Improving a minibinder against a bacterial GRAM domain protein

The target is a bacterial GRAM domain-containing protein, or possibly one domain of it. The binding site spans several strands and their neighboring loops, and the binder is a helical protein of 90 residues.

Target sequence: MKHEMLPDEKVIDTWTILYETPKGGKYNGKLTVTSKRLLYDAKFDVSSKGLIEEALFIKWGSEDFVVIPKDRIKEVEVAKSFFSKKVVLTLDNGSKHTFNYGMLNIDPVANAIMKK

Starting binder sequence: SREERIIRMAIKASAREILDFLKREGKEEYRDLIRQLEFLINTDDYEEVERRWVKAALRASDRVLAKFIQASSRLQEAQERMEAELAAAN

Structure prediction before any mutation:
Amino acid sequence: MKHEMLPDEKVIDTWTILYETPKGGKYNGKLTVTSKRLLYDAKFDVSSKGLIEEALFIKWGSEDFVVIPKDRIKEVEVAKSFFSKKVVLTLDNGSKHTFNYGMLNIDPVANAIMKK
Amino acid sequence: SREERIIRMAIKASAREILDFLKREGKEEYRDLIRQLEFLINTDDYEEVERRWVKAALRASDRVLAKFIQASSRLQEAQERMEAELAAAN
Repeated sequence: MKHEMLPDEKVIDTWTILYETPKGGKYNGKLTVTSKRLLYDAKFDVSSKGLIEEALFIKWGSEDFVVIPKDRIKEVEVAKSFFSKKVVLTLDNGSKHTFNYGMLNIDPVANAIMKK
Repeated sequence: SREERIIRMAIKASAREILDFLKREGKEEYRDLIRQLEFLINTDDYEEVERRWVKAALRASDRVLAKFIQASSRLQEAQERMEAELAAAN
């Protein structure tokens, strides 16, 4: 699925990464970070089957992906444990969205999210 | 060292699951990855277990990489459950 870019929006990078929803759902998919938004496509081979939350299919511009505008992000926290290197985003509505890179280096992901 | 042994065995068990998947797929492109996972499973060196996991994941295609990340998430959940049980017992 191709994402329609906003005016003056540039793609920064893309990662295969686990998305953990505010309600505890987990998806394997592709995170694309742009200058303005995070775009998460969960249609990639989902090996953790069984966690589909209705709120995760919020249709913002295109079907079956999550859109998080950067200007709605109030806090970016990096949390590192042995098995989970992750970034936790707190949005202006209080919801927490987590991108978990497993044992891999999360810093480039966090940096891209914070970049404007 | 006892904690390291437990962690190492858990990583090896997850690596075995991924290895079994790769062997069932049977693709020639998986040959190097299979070899890396077999080394990981058979080594007694804790540092090599973690290093080989990361190396294998970084060489994997997106579909296979997703399996490494999912496995790591499951390992974290298992560790958290074990720690919670120990805390409750004390």

All structures and binding effects here are computed predictions, not experimental measurements.

At the start, the binder's fourth helix lies across target strand residues such as Thr16 and Tyr101, while its first and third helices meet loops carrying target Phe82, Phe83, Met103 and Leu104. Each variant mutates the running best, initially the starting binder, and is compared with it.

The first variant, p.Leu65Asn, changes a fourth-helix leucine that rests against target Thr16. Predicted binding is far worse than that of the running best. No reliable bound arrangement emerges, perhaps because a polar amide is costly to bury where a hydrocarbon side chain sat.

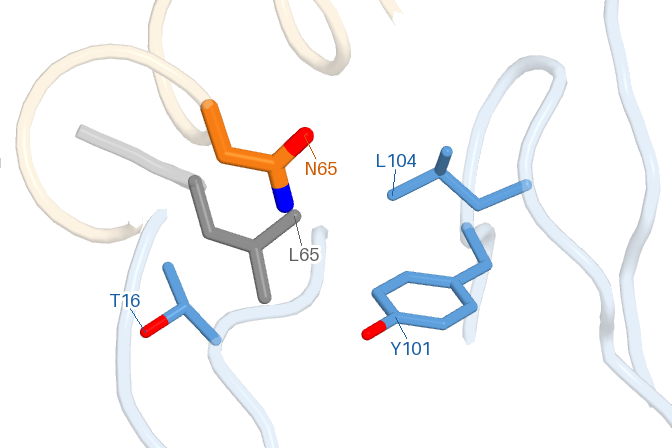
Binder mutation p.Leu65Asn near target Thr16, Tyr101 and Leu104, with the old side chain gray, the new one orange and target residues blue. Only one of the repeated predictions is pictured each time, with dashes for its possible hydrogen bonds; some don't hold up in repeat predictions, and the text doesn't count them.

One helical turn along, p.Ile69Tyr replaces a residue packed against target Thr16 and Tyr101. It is predicted to impair binding severely. The binder's placement becomes uncertain, suggesting that a large ring with a hydroxyl cannot fit against these strands.

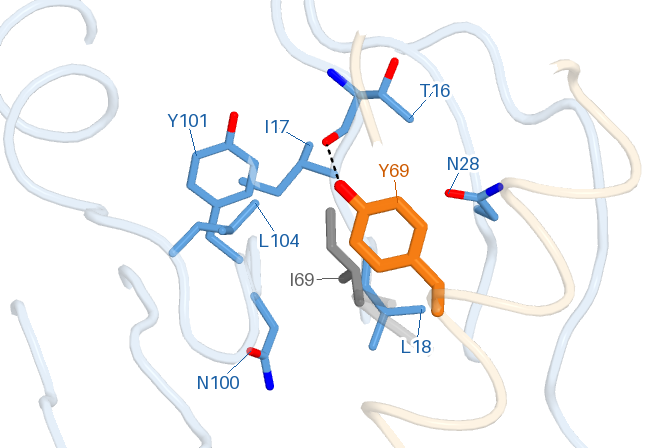
Mutation p.Ile69Tyr amid target Thr16, Leu18, Asn28 and Tyr101.

In p.Tyr46Trp/p.Leu75Ile, the original third-helix tyrosine contacts target Phe82 and the fourth-helix leucine contacts target Phe83. The predicted bottom line is poorer binding. Ile75 still meets Phe83, but Trp46 finds no stable partner. Binder Ile7 and Ile11 also lose Phe82, and binder Glu50 loses target Met103. The bulkier ring may disturb this hydrophobic cluster, although either mutation could be responsible.

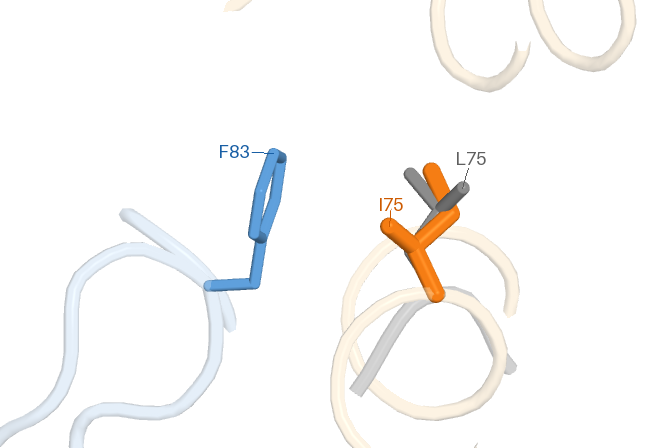
Mutation p.Leu75Ile beside target Phe83.

Mutation p.Asp62Gln alters a fourth-helix aspartate that hydrogen-bonds to target Thr16, forms a salt bridge with target Lys30 and touches target Phe44. Calculations indicate that it disfavors complex formation. Glutamine keeps the hydrogen bond but loses the salt bridge and the Phe44 contact, so the negative charge probably matters.

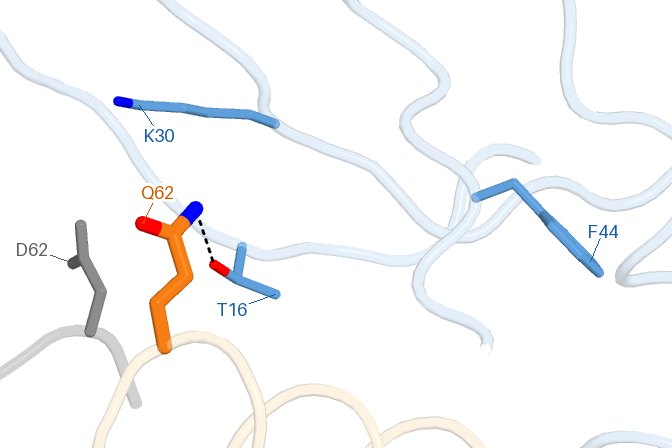
Mutation p.Asp62Gln with target Thr16, Lys30 and Phe44.

Both positions in p.Arg63Met/p.Ser72Thr lie on the fourth helix. Arg63 grazes target Asp45, while Ser72 hydrogen-bonds to the backbone of target Phe83 and sits against target Gly102. This variant is predicted to bind less avidly than the running best. Met63 only brushes target Phe44, and Thr72 contacts target Met103 without making the backbone bond. Threonine's extra methyl may misalign its hydroxyl, though the two effects cannot be separated.

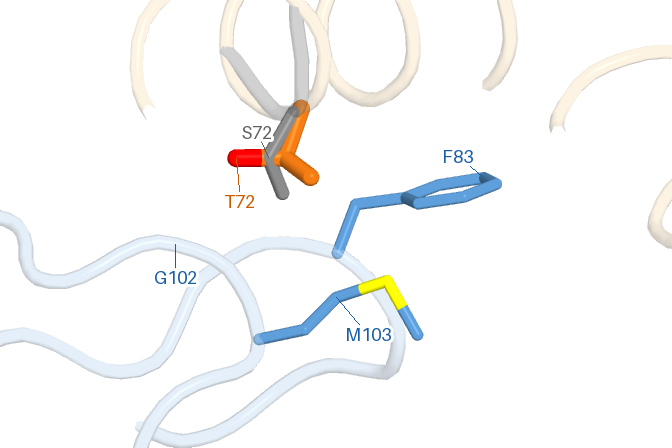
Mutation p.Ser72Thr near target Phe83, Gly102 and Met103, with the old binder overlaid on the new pose.

Mutation p.Ala66Asp replaces a fourth-helix alanine lying against target Phe44. Applied to the running best, it is predicted to disfavor binding strongly. No dependable complex is obtained. A tight spot suited to a methyl group probably cannot accommodate a larger, charged side chain.

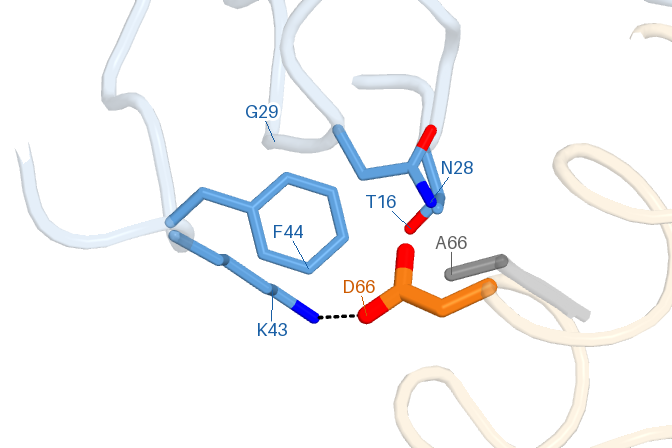
Mutation p.Ala66Asp near target Thr16, Asn28, Lys43 and Phe44.

The pair p.Glu50Ala/p.Leu65Phe changes a third-helix glutamate touching target Phe82 and Met103, and the leucine on target Thr16. Predicted binding is much worse than that of the running best, with no trustworthy pose. Along with the asparagine result, this suggests that position 65 needs both hydrophobicity and the right size, but shortening Glu50 may also contribute.

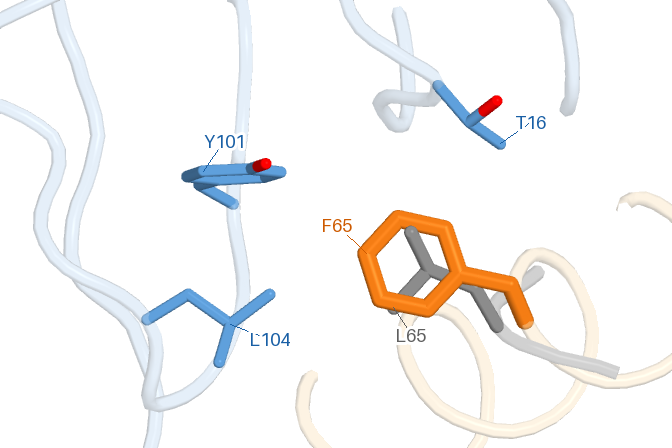
Mutation p.Leu65Phe near target Thr16, Tyr101 and Leu104.

On the third helix, p.Leu58Ala trims a side chain that leans on target Leu104. It is expected to make little difference to binding and is not kept. Alanine hardly reaches Leu104, while binder Gln76 gains a hydrogen bond to the target Phe83 backbone. The leucine contact appears dispensable.

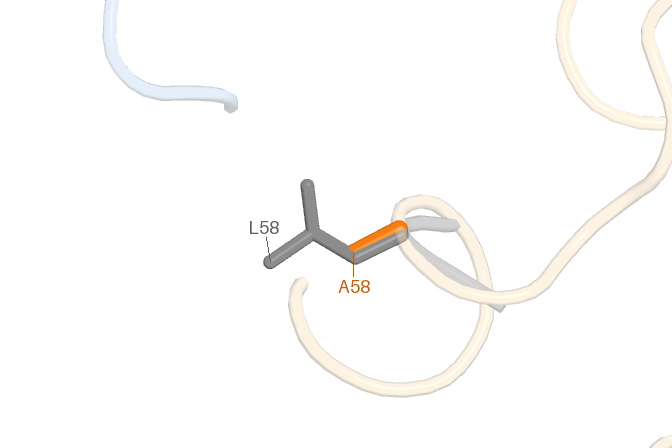
Mutation p.Leu58Ala, with the old binder overlaid on the new pose and no target residue near enough to draw.

Variant p.Arg74Ile/p.Met82Ala changes two fourth-helix residues that have no lasting contact with the target. The computed result is poorer binding. Neither replacement gains a contact, and binder Ser72 loses its bond to the target Phe83 backbone. The local contacts do not explain this, so the effect may be indirect.

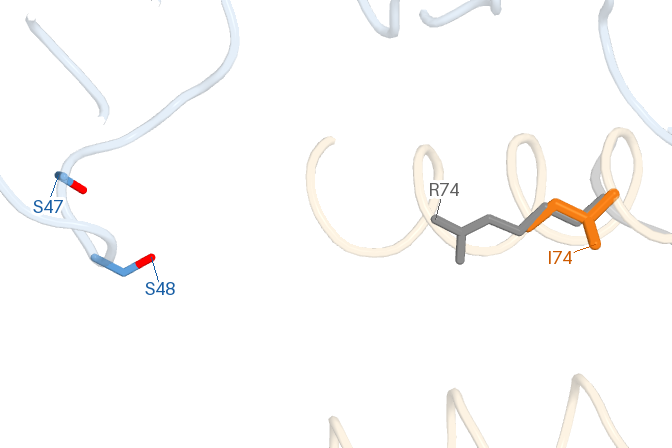
Mutation p.Arg74Ile near target Ser47 and Ser48.

In p.Tyr46Phe/p.Leu58Gln, the original third-helix residues touch target Phe82 and Leu104, respectively. Calculations indicate that the pair favors complex formation, and it becomes the running best. The binder shifts, with Phe46 still against Phe82 and Gln58 only skimming Leu104. Phenylalanine may suit the hydrophobic cluster because it keeps the ring without tyrosine's hydroxyl or tryptophan's bulk, but neither mutation can take sole credit.

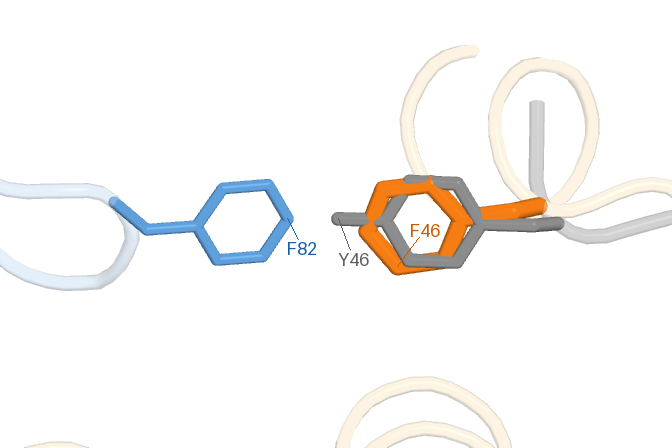
Mutation p.Tyr46Phe beside target Phe82.

Mutation p.Gln76Leu replaces a fourth-helix glutamine that hydrogen-bonds to target Ser81 and lies against target Phe83 and Ser84. This variant is expected to bind far less avidly than the running best. Leucine retains only the Ser84 contact, and binder Ser72 loses its backbone bond to Phe83. A hydrocarbon side chain cannot hydrogen-bond, which probably loosens the hold on this loop.

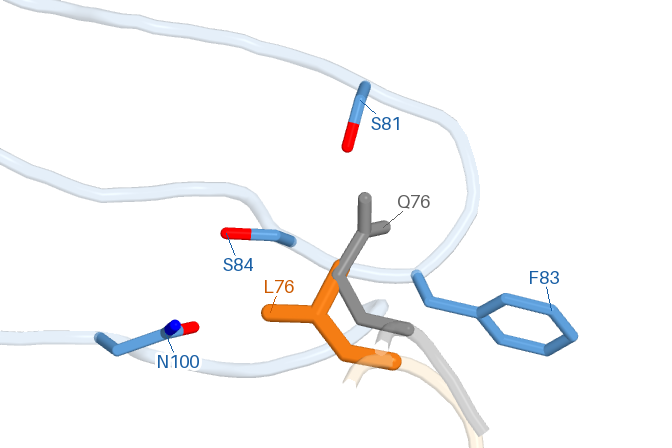
Mutation p.Gln76Leu with target Ser81, Phe83, Ser84 and Asn100.

Next, p.Ile69Leu changes the isoleucine, which now contacts target Leu18 and Tyr101. Applied to the running best, it is predicted to favor binding, and it is carried forward. Leucine meets target Thr16, Ile17 and Tyr101. It has isoleucine's volume but branches farther from the backbone, which may fit the strands better without tyrosine's bulk.

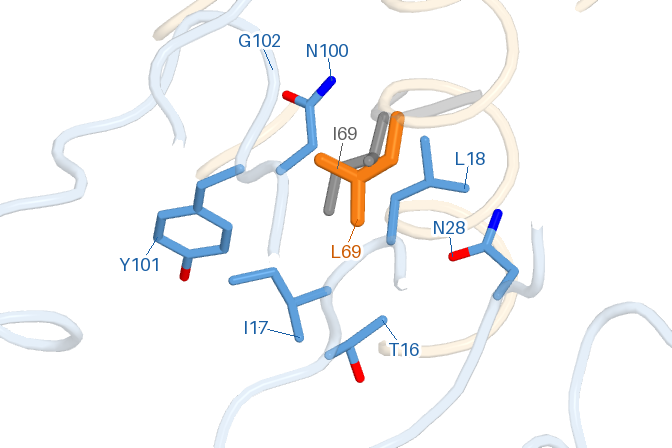
Mutation p.Ile69Leu amid target Thr16, Ile17, Leu18 and Tyr101.

The pair p.Phe21Lys/p.Lys67Leu alters residues on the first and fourth helices, neither in steady contact with the target. Predicted binding is better than that of the running best, so both are kept. Leu67 packs against target Ile52, and Lys21 grazes target Gly50. As the binder shifts, its Glu50 forms a salt bridge with target Lys85 and its Gln76 bonds to the target Phe83 backbone, while its Ile7 and Gln79 lose their packing on Phe83. The added hydrophobic contact plausibly helps, though it is not tested alone.

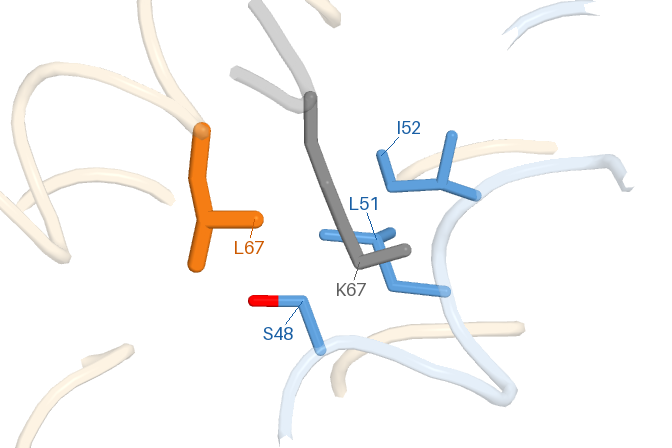
Mutation p.Lys67Leu near target Ser48, Leu51 and Ile52, with the old binder overlaid on the new pose.

Mutation p.Arg63Ile replaces an arginine that now forms a salt bridge with target Asp45. It is predicted to leave binding about the same and is not adopted. Isoleucine contacts target Val46 instead, so hydrophobic packing may make up for the lost ion pair.

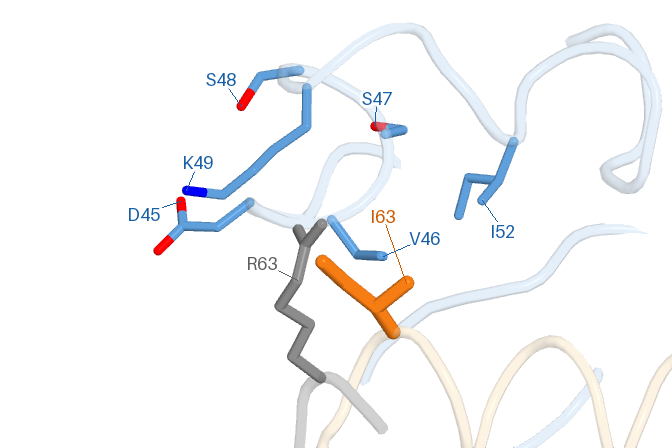
Mutation p.Arg63Ile near target Asp45, Val46 and Ile52.

In p.Leu69Ile/p.Gln76Glu, the leucine currently touches target Thr16, Ile17, Leu18 and Tyr101, while the glutamine bonds to target Ser81 and the Phe83 backbone. The predicted outcome is poorer binding. Of the leucine's four partners, Ile69 keeps only Tyr101. Glu76 bonds to target Ser81 and Ser84 but not to the Phe83 backbone. Binder Ile7 and Ile11 gain contacts with the target's phenylalanine loop, but the Glu50 salt bridge goes, as does a bond from the binder Ala66 backbone to target Asn28. Undoing the favorable leucine could account for the decline, leaving glutamate's share uncertain.

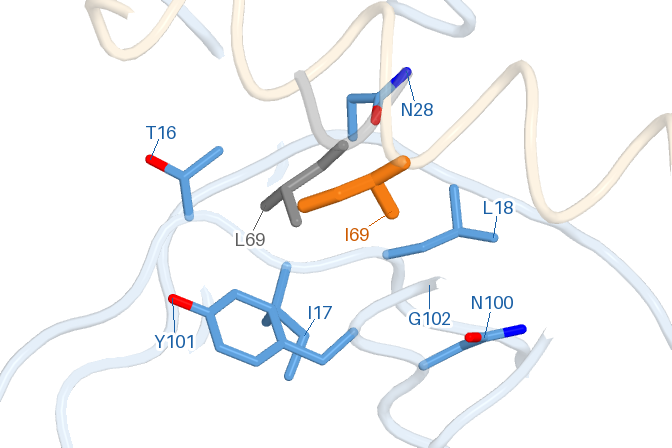
Mutation p.Leu69Ile amid target Thr16, Ile17, Leu18 and Tyr101.

Variant p.Arg74Met/p.Gln79Met changes two fourth-helix residues, with Arg74 now resting on target Leu56 and Gln79 just reaching target Phe83. Calculations indicate that it is roughly neutral toward complex formation, and it is not kept. Met74 loses Leu56, Met79 packs against Phe83, and binder Gln76 gains a bond to the target Ser84 backbone. The gains and the loss may cancel.

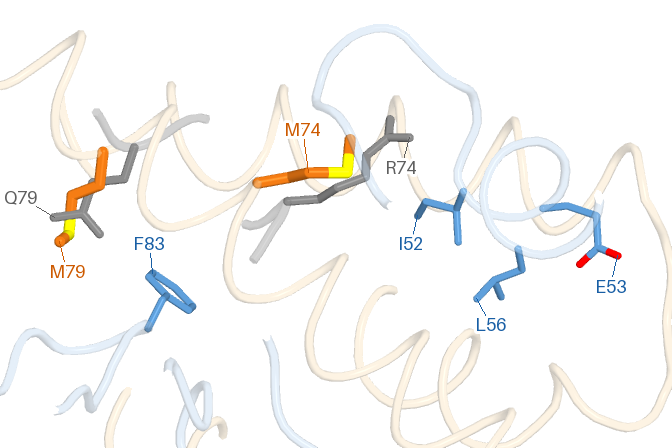
Mutations p.Arg74Met/p.Gln79Met near target Ile52, Glu53, Leu56 and Phe83.

The overall best design carries p.Phe21Lys/p.Tyr46Phe/p.Leu58Gln/p.Lys67Leu/p.Ile69Leu. It is predicted to bind far better than the starting binder, with a confidently modelled interface.

Final binder sequence: SREERIIRMAIKASAREILDKLKREGKEEYRDLIRQLEFLINTDDFEEVERRWVKAAQRASDRVLALFLQASSRLQEAQERMEAELAAAN

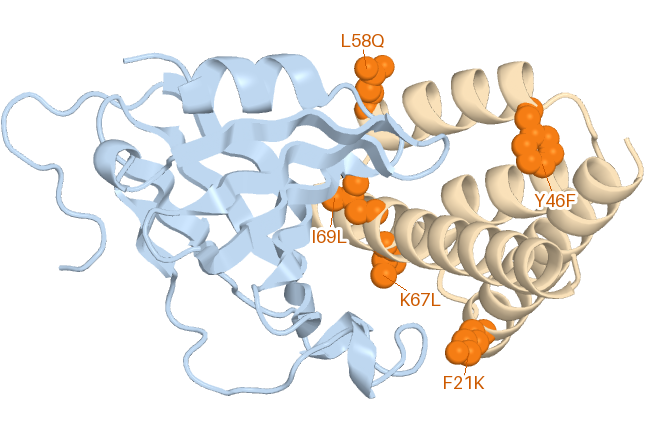
The final complex, with the target pale blue, the binder pale orange and the side chains that differ from the start shown as orange spheres.

Against this target, the predictions favor a closely fitted fourth helix on the strands: leucine at binder positions 65 and 69, facing target Thr16 and Tyr101, and a small alanine at 66. Polar anchors flank this core. Binder Asp62 pairs with target Lys30, while binder Ser72 and Gln76 hydrogen-bond to the target's Ser81 to Phe83 stretch. Around them, binder Phe46 on target Phe82 and binder Leu67 on target Ile52 are favored, although each arrives with a second mutation. Binder positions 58 and 63 appear more tolerant.

The predictions argue against burying a polar or charged group at binder position 65 or 66, placing a large ring in the core, neutralizing Asp62, or trading the hydrogen bonds of Gln76 for a hydrophobic side chain.